# Redesigning a nanobody against a DUF4926 domain-containing protein

The target was a DUF4926 domain-containing protein from Alphaproteobacteria.

Target sequence: MTERPVNEGERTATDAEGQMLREWDGVVLVRALKATAPGNCDAPPDEIPAGTRATAITLLDPERGLFDLECYLDAAGETYAFAHGVGADVRVVERIEDKKAVEI

Starting nanobody, numbered sequentially along the chain: EVQLVESGGGLVQPGRSLTLSCAASGFSVGYYHMGWYRQAPGKQRELVAAISIRGTYYADSVKGRFTISRDNAKNSIYLQMNSLRPEDTALYYCARLPARAFFGPIVWGQGTQVTVSS

Predicted starting complex, target first:
Amino acid sequence: MTERPVNEGERTATDAEGQMLREWDGVVLVRALKATAPGNCDAPPDEIPAGTRATAITLLDPERGLFDLECYLDAAGETYAFAHGVGADVRVVERIEDKKAVEI
Amino acid sequence: EVQLVESGGGLVQPGRSLTLSCAASGFSVGYYHMGWYRQAPGKQRELVAAISIRGTYYADSVKGRFTISRDNAKNSIYLQMNSLRPEDTALYYCARLPARAFFGPIVWGQGTQVTVSS
């Protein structure tokens, strides 16, 4: 199948398992990433560990597939810090569209 | 007690604008993903827009026409709806989103009706 050049992948970077990675996807980190900003956490860890749940908030660099990741530091998902990551750093587990009202 | 109270709905002609407001109490809107959903008669409730600490999301059907915003001082979020169409007719709900579905339930407001009709 034809692989797409960088400019066609600017919103559809590929995750570690070959799935499209889009802005506002729910992801899991497949490797540790350096924290880039504290979010609402006073003292974020230097590294955010593999297995951490996150949202791929914003595609920062379409050519690299680099995203700003909002990473959740507790089980309730209420404390977060930020990291930068590419598709190879994450696995997509949820699309934002799948948060449907009927699931309440 | 956590509460969300929507206001600003009404009957408007196609092409006009409305601003919806949502006042929150019992938590800070600045620490959560917040969103607007809508439900048209006979349809499932759908996400229209969402806002996090530093990002926004819009459904394709409203991109370029709707803008979500947050005012932390008033503990409120807003939905500016421009170029309204009959297809935007729905009951609009303010919502506090967990970051993803498995972080707990969505907290809902009561809804405010928007009707776009000539």
């Amino acid at each position: 199948m034809t692989e797409r050049p960088v400019n066609e992948g600017e919103r559809t970077a590929t995750d570690a398992e070959g799935q499209m990675l889009r802005e506002w996807d729910g992801v899991v980190l497949v490797r540790a990433l350096k924290a880039t900003a504290p979010g609402n956490c006073d003292a974020p860890p230097d590294e955010i560990p593999a297995g951490t749940r996150a949202t791929a908030i914003t595609l920062l660099d379409p050519e690299r597939g680099l995203f700003d990741l909002e990473c959740y530091l507790d089980a309730a998902g209420e404390t977060y810090a930020f990291a930068h990551g590419v598709g190879a750093d994450v696995r997509v587990v949820e699309r934002i569209e799948d948060k449907k009202a009927v699931e309440i | 007690e956590v509460q969300l109270v929507e206001s600003g709905g009404g009957l408007v002609q196609p092409g006009r604008s409305l601003t919806l407001s949502c006042a929150a109490s019992g938590f800070s809107v600045g620490y959560y993903h917040m969103g607007w959903y809508r439900q048209a008669p006979g349809k499932q409730r759908e996400l229209v827009a969402a806002i996090s600490i530093r990002g926004t999301y819009y459904a394709d059907s409203v991109k370029g026409r709707f803008t979500i915003s947050r005012d932390n001082a008033k503990n409120s979020i807003y939905l500016q709806m421009n170029s309204l169409r009959p297809e935007d007719t729905a009951l609009y709900y303010c919502a506090r989103l967990p970051a993803r579905a498995f972080f707990g339930p969505i907290v809902w407001g009561q809804g405010t009706q928007v009707t776009v009709s000539s």

All structures and binding changes here were predicted computationally, and none was confirmed by measurement.

## Design 1: A to G at position 99, R to G at position 100

The predicted interface for this pair was likely better than the starting one. In the binder's CDR3 loop, A99 had rested on target Y72 and R100 on target G26. G99 only grazed that tyrosine, while the G100 backbone hydrogen-bonded to target K99. Glycine's flexibility may have let the loop settle closer. This became the running best.

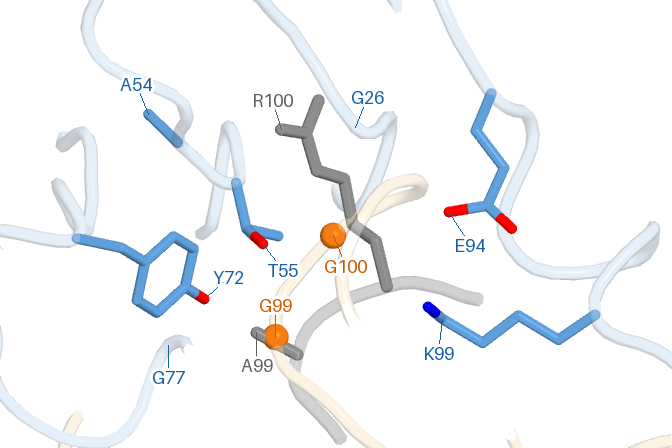
A to G at position 99 and R to G at position 100 near target G26, Y72 and K99, with old side chains gray, new ones orange and target residues blue. Dashes in these pictures mark polar contacts in a single prediction; the description keeps to bonds found in a majority of the models.

## Design 2: Y to N at position 31, H to Q at position 33

With these CDR1 substitutions, predicted binding went up. Y31 had only brushed target N40 and Y80, whereas N31 hydrogen-bonded to both, reaching Y80 through its backbone. Q33 kept histidine's contacts with target W24 and Y72 but exchanged a hydrogen bond to E70 for one to T55. Amides, which both donate and accept hydrogen bonds, plausibly suited these polar partners. Both substitutions were kept.

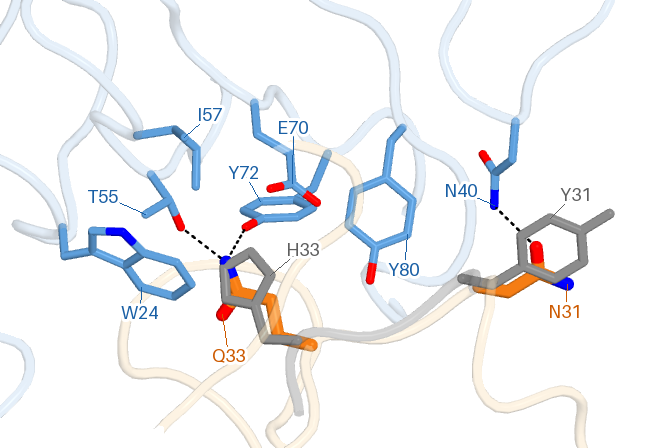
Y to N at position 31 and H to Q at position 33, near target N40, T55, Y72 and Y80.

## Design 3: N to S at position 31, G to R at position 100

Benchmarked against the running best, this variant ranked lower for predicted binding. The shorter S31 lost the hydrogen bonds to target N40 and Y80. R100 lay along target Y72 and A75 to G77, bonding to the A75 backbone, but its added contact did not rescue the pair.

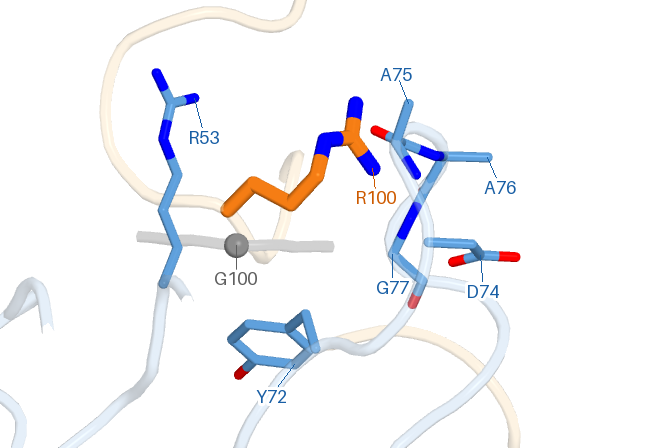
G to R at position 100, near target Y72, A75, A76 and G77.

## Design 4: N to Y at position 31, F to D at position 102

With these substitutions, the computed verdict for binding was essentially no change. Y31 gave up the hydrogen bonds to target N40 and Y80, while position 102 traded packing against target V93 for a salt bridge with R53. A loss and a gain may have cancelled. Neither substitution was kept.

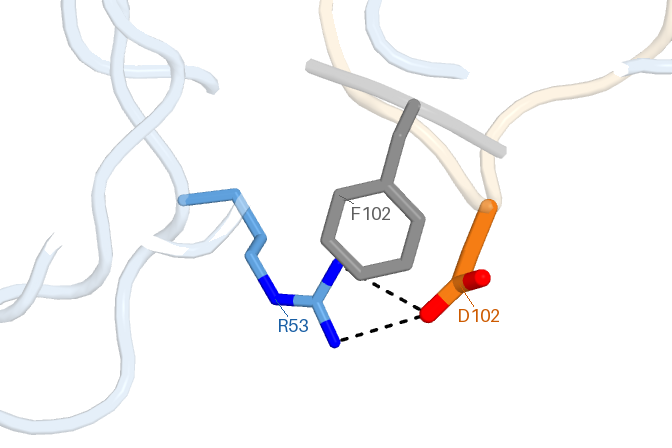
F to D at position 102 beside target R53, with the old binder overlaid on the new pose.

## Design 5: G to E at position 55, I to T at position 106

Judged against the running best, this variant's modelled hold was far looser. E55 pressed against target W24 and I57, which glycine had merely skimmed, probably an awkward setting for a charge. T106 lost isoleucine's contact with target K99, and binder I53 came off target F82.

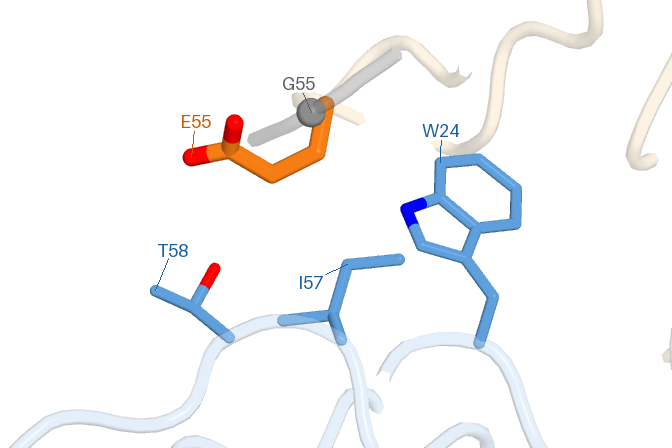
G to E at position 55, near target W24, I57 and T58.

## Design 6: I to A at position 53, L to R at position 97

After these substitutions, the binder was predicted to hold on more tightly than the running best. A53 stayed against target Y80 but no longer packed against F82. Where L97 had grazed target K99, the longer R97 lay against target I96, and binder F103 regained target A76. Either substitution could have supplied the benefit, and both were carried forward.

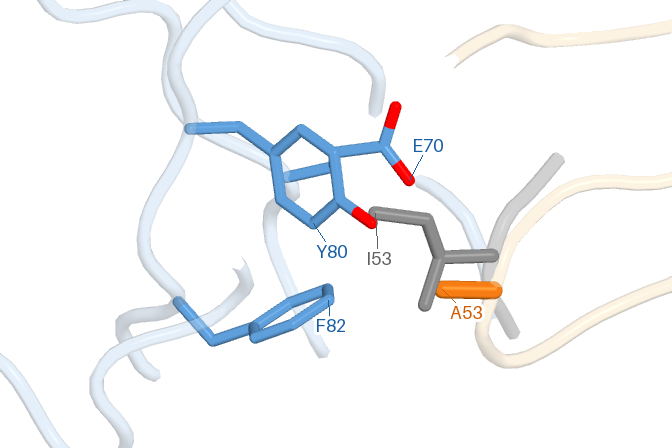
I to A at position 53, near target E70, Y80 and F82.

## Design 7: Q to Y at position 33, R to I at position 54, G to F at position 99

The predicted interface was likely far worse than that of the running best. No reliable pose emerged, so the new contacts were unknown. Isoleucine could not replace R54's salt bridge to target D68, and the two added rings may have crowded the area around target Y72.

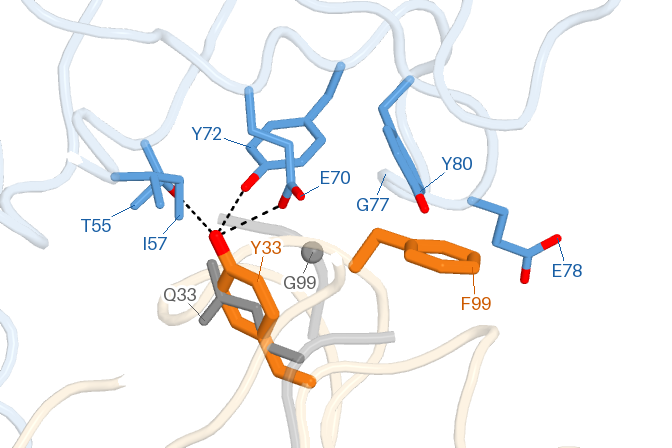
Q to Y at position 33 and G to F at position 99, with target T55, Y72 and G77.

## Design 8: S to A at position 52, A to G at position 101, P to G at position 105

Predicted binding went up with this trio. A52 sat against target W24, as serine had. The new glycines gave up a backbone bond to target K99 and packing against target I104, and binder G30, A53 and R97 lost contacts too. However, Q33 gained a hydrogen bond to target E70, and the N31 backbone gained one to target N40. A more flexible CDR3 may have helped CDR1 seat itself. All three substitutions joined the running best.

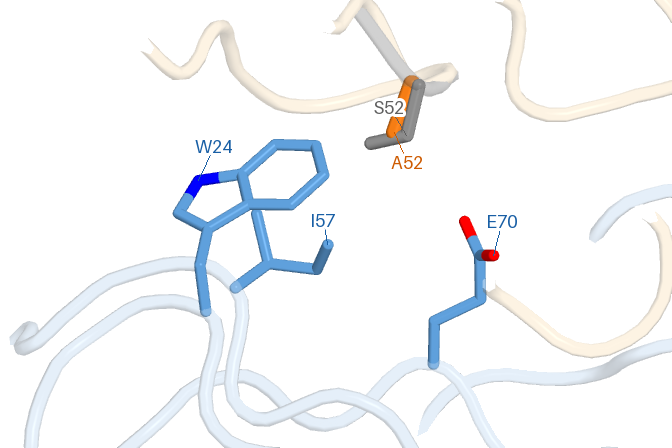
S to A at position 52, near target W24, I57 and E70.

## Design 9: Q to L at position 33, F to L at position 102

Set against the running best, this variant ranked lower for predicted binding. L33 still touched target W24, but its hydrocarbon side chain could not hydrogen-bond to T55, E70 or Y72. The binder shifted, with position 102 moving from target G26 and E94 to R53 and Y72.

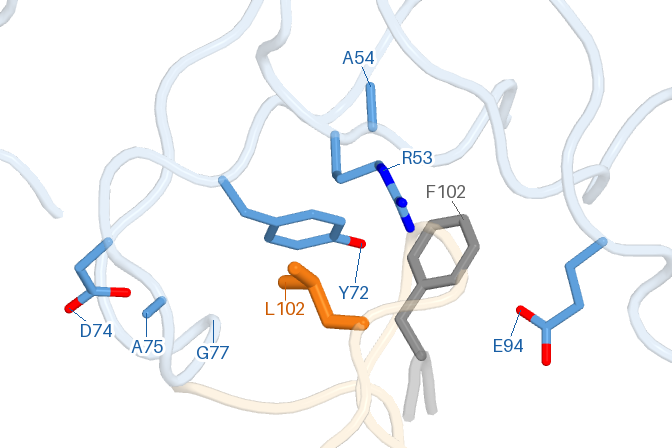
F to L at position 102, near target R53, Y72 and E94.

## Design 10: R to K at position 97, P to G at position 98

The computed verdict for this pair was impaired binding. R97 had only light contact with target W24 and I96, as had P98 with target A76 and G77. Neither replacement made a lasting contact. Such small losses explained little, though proline's rigidity may have helped shape the loop.

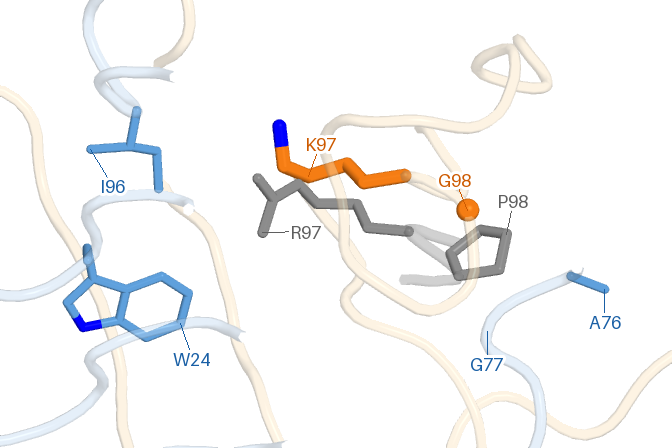
R to K at position 97 and P to G at position 98, with target W24, A76, G77 and I96.

## Design 11: N to S at position 31, R to L at position 97, P to S at position 98

This variant's predicted hold was looser than the running best's. S31 lost the backbone bond to target N40, L97 found no stable partner, and S98 skimmed the target much as proline had. Binder G100 also lost its bond to target Y72. New framework contacts with target A101 and V102 apparently did not compensate.

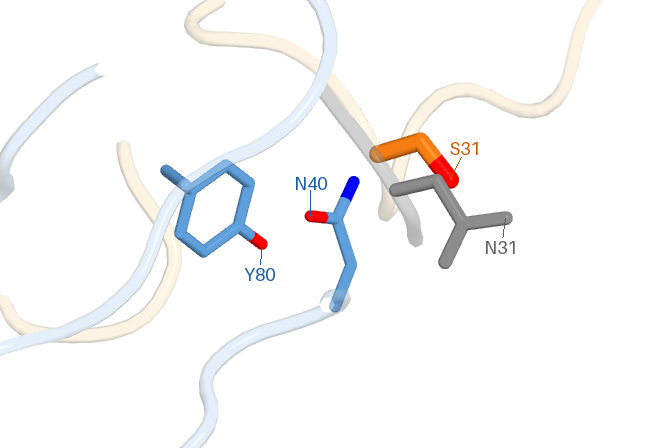
N to S at position 31, near target N40 and Y80.

## Design 12: A to K at position 52, G to Y at position 100

After these substitutions, the binder was expected to hold on far more loosely than the running best. K52 reached beyond target W24 to bond with T55, Y72 and E70, while binder Q33 lost its bonds to T55 and E70. Y100 swapped a backbone bond to target Y72 for broad packing around target G26 and I96. The pose moved, suggesting that the larger side chains won contacts by disrupting a better arrangement.

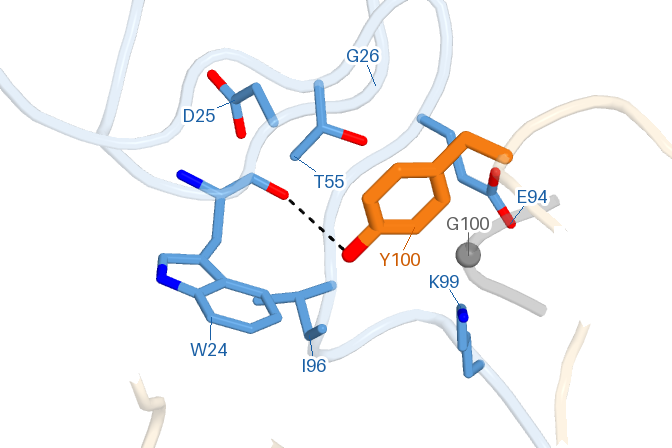
G to Y at position 100 near target G26, E94 and I96, with the old binder overlaid on the new pose.

## Design 13: A to V at position 53, R to L at position 97

The modelled interface was likely worse than that of the running best. V53 met target Y80 and F82 more fully than alanine had, while L97, like arginine, made only glancing contact. The binder shifted and G99 lost its backbone bond to target G77, perhaps because the branched valine needed more room.

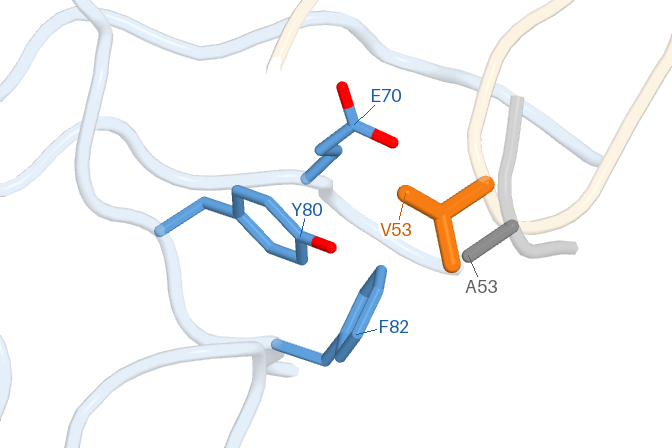
A to V at position 53, near target E70, Y80 and F82.

## Design 14: A to Y at position 52, Y to L at position 57

Predicted binding fell sharply with this pair. L57 preserved tyrosine's contacts with target W24 and I96. Y52 added contacts with target T55, I57 and K99, but binder Q33 and A50 both came off target W24. The new ring may have wedged its neighbors away from that tryptophan.

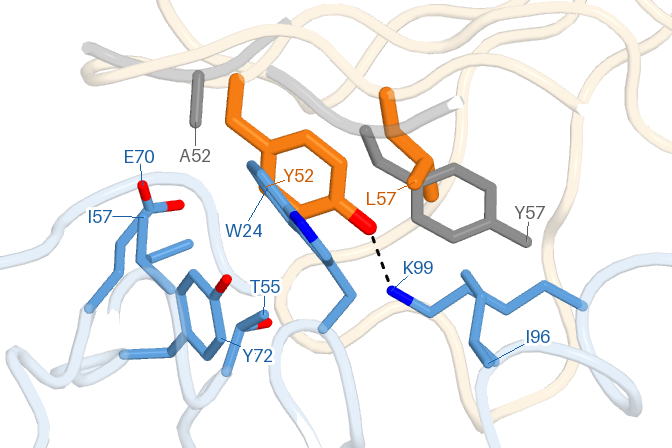
A to Y at position 52 and Y to L at position 57, near target W24, I96 and K99.

## Design 15: Q to L at position 33, A to W at position 52, P to V at position 98

Compared with the running best, this variant ranked far lower for predicted binding. Its pose was too uncertain to interpret. Losing glutamine's hydrogen bonds and forcing a large ring against target W24 were both plausible causes, and the role of V98 was unclear.

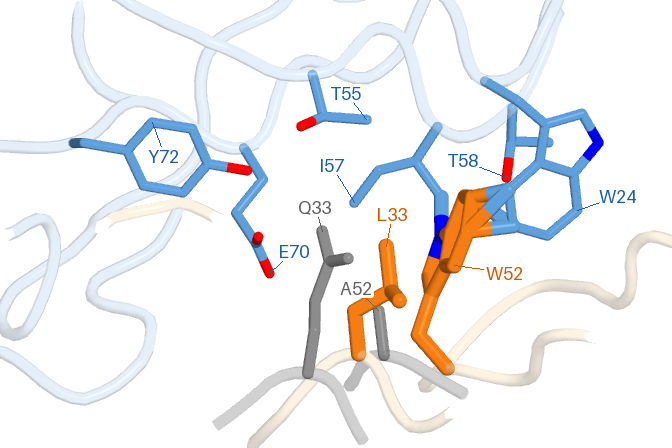
Q to L at position 33 and A to W at position 52, with target W24, T55, E70 and Y72.

## Design 16: G to F at position 55, G to A at position 99, F to I at position 103

With these substitutions, the predicted verdict was severely impaired binding. F55 spread over target W24, I57 and T58, the pose changed, and binder T56 lost its backbone bond to W24. A99 touched target G77 without glycine's hydrogen bond, while I103 kept contact with target R53. Added bulk may have pulled the backbone bonds apart.

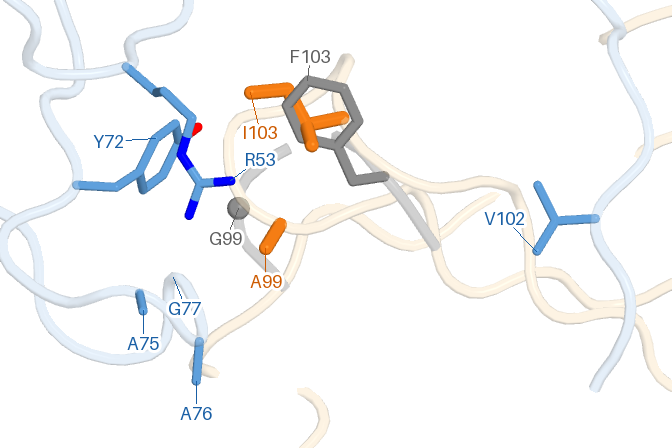
G to A at position 99 and F to I at position 103, near target R53, Y72 and G77.

## Design 17: Q to F at position 33, R to I at position 97

The modelled hold was neither clearly firmer nor looser than the running best's. F33 replaced glutamine's hydrogen bonds with packing across target W24, T55, I57 and E70. In a shifted pose, I97 leaned on target K99, which also bonded to the binder backbone at P98 and G99. These gains may have balanced the lost bonds, and the running best stayed unchanged.

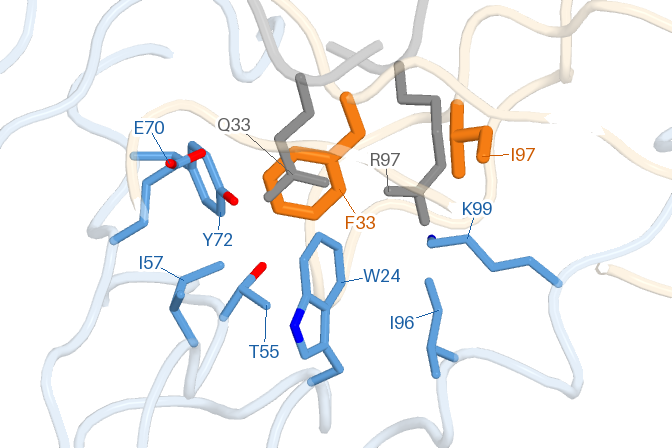
Q to F at position 33 and R to I at position 97, near target W24, T55, E70 and K99.

## Design 18: A to V at position 53, F to Y at position 102

This binder was predicted to hold on more loosely than the running best. V53 again pressed on target Y80 and F82, while Y102 left target G26 and E94 and only brushed R53. The pose moved and hydrogen bonds to target N40, E70 and G77 disappeared, probably outweighing valine's extra packing.

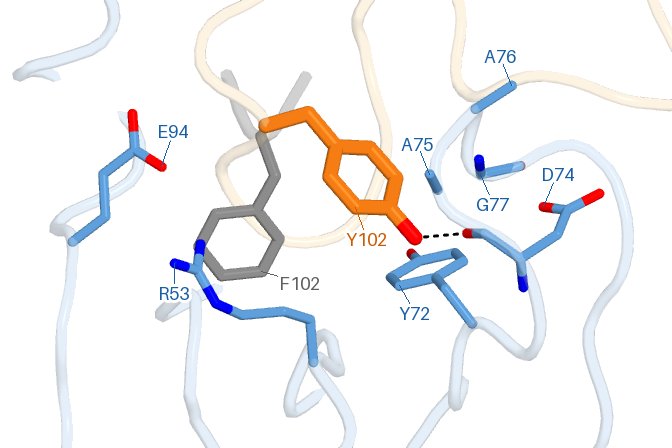
F to Y at position 102, near target R53, Y72 and E94.

## Design 19: G to H at position 55, T to Y at position 56, G to V at position 100

The computed interface was likely far worse than that of the running best. H55 gained packing on target W24 and I57 and a hydrogen bond to T58. Y56 lost the backbone bond to target W24, and V100 exchanged the one to target Y72 for contact with G26. The binder shifted, again suggesting too much bulk for a close fit.

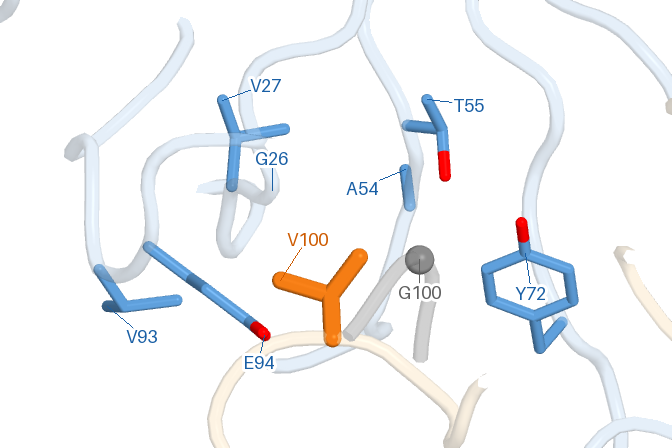
G to V at position 100 near target G26 and Y72, with the old binder overlaid on the new pose.

## The overall best design

Design 8, which also carried the substitutions of designs 1, 2 and 6, finished on top. It was predicted to bind far better than the starting nanobody, with a confidently modelled interface.

Final sequence: EVQLVESGGGLVQPGRSLTLSCAASGFSVGNYQMGWYRQAPGKQRELVAAIAARGTYYADSVKGRFTISRDNAKNSIYLQMNSLRPEDTALYYCARRPGGGFFGGIVWGQGTQVTVSS

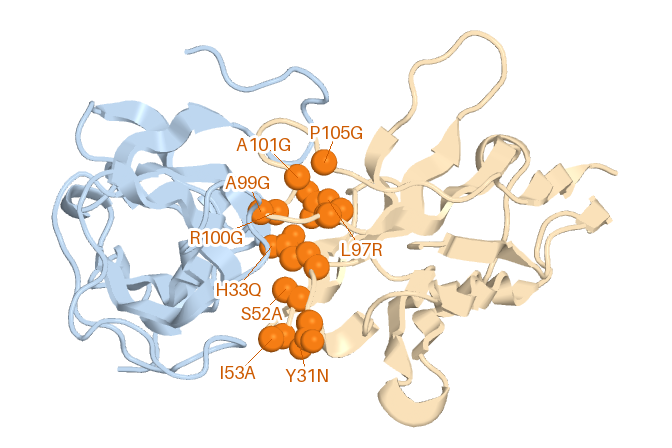
The final complex, with the target pale blue, the binder pale orange and side chains that differ from the start as orange spheres.

## What this target wants from a binder

The predictions favored a close fit around target W24, made by binder Q33, A50, A52, Y57 and the T56 backbone. They also favored amides in CDR1, with Q33 bonding to target T55, E70 and Y72, and N31 meeting target N40 through its backbone. Aromatic residues at either position could tie when paired with another substitution.

In CDR3, the favored design had glycines at 99, 100, 101 and 105, the first two bonding to target G77 and Y72. It retained R97 and P98, with phenylalanines at 102 and 103 for packing. Elsewhere, positively charged R54 paired with target D68, Y32 met target E78, and L47 and Y57 covered target I96.

Substitutions always came in groups, so individual preferences remained inferences. The clearest things to avoid were large residues at 52 and replacements for G55, which always accompanied steep predicted losses. Designs with valine at 53, or with side chains restored at 99 or 100, also fared worse. Overall, the predictions favored small residues that preserved hydrogen bonds over larger ones that added contact.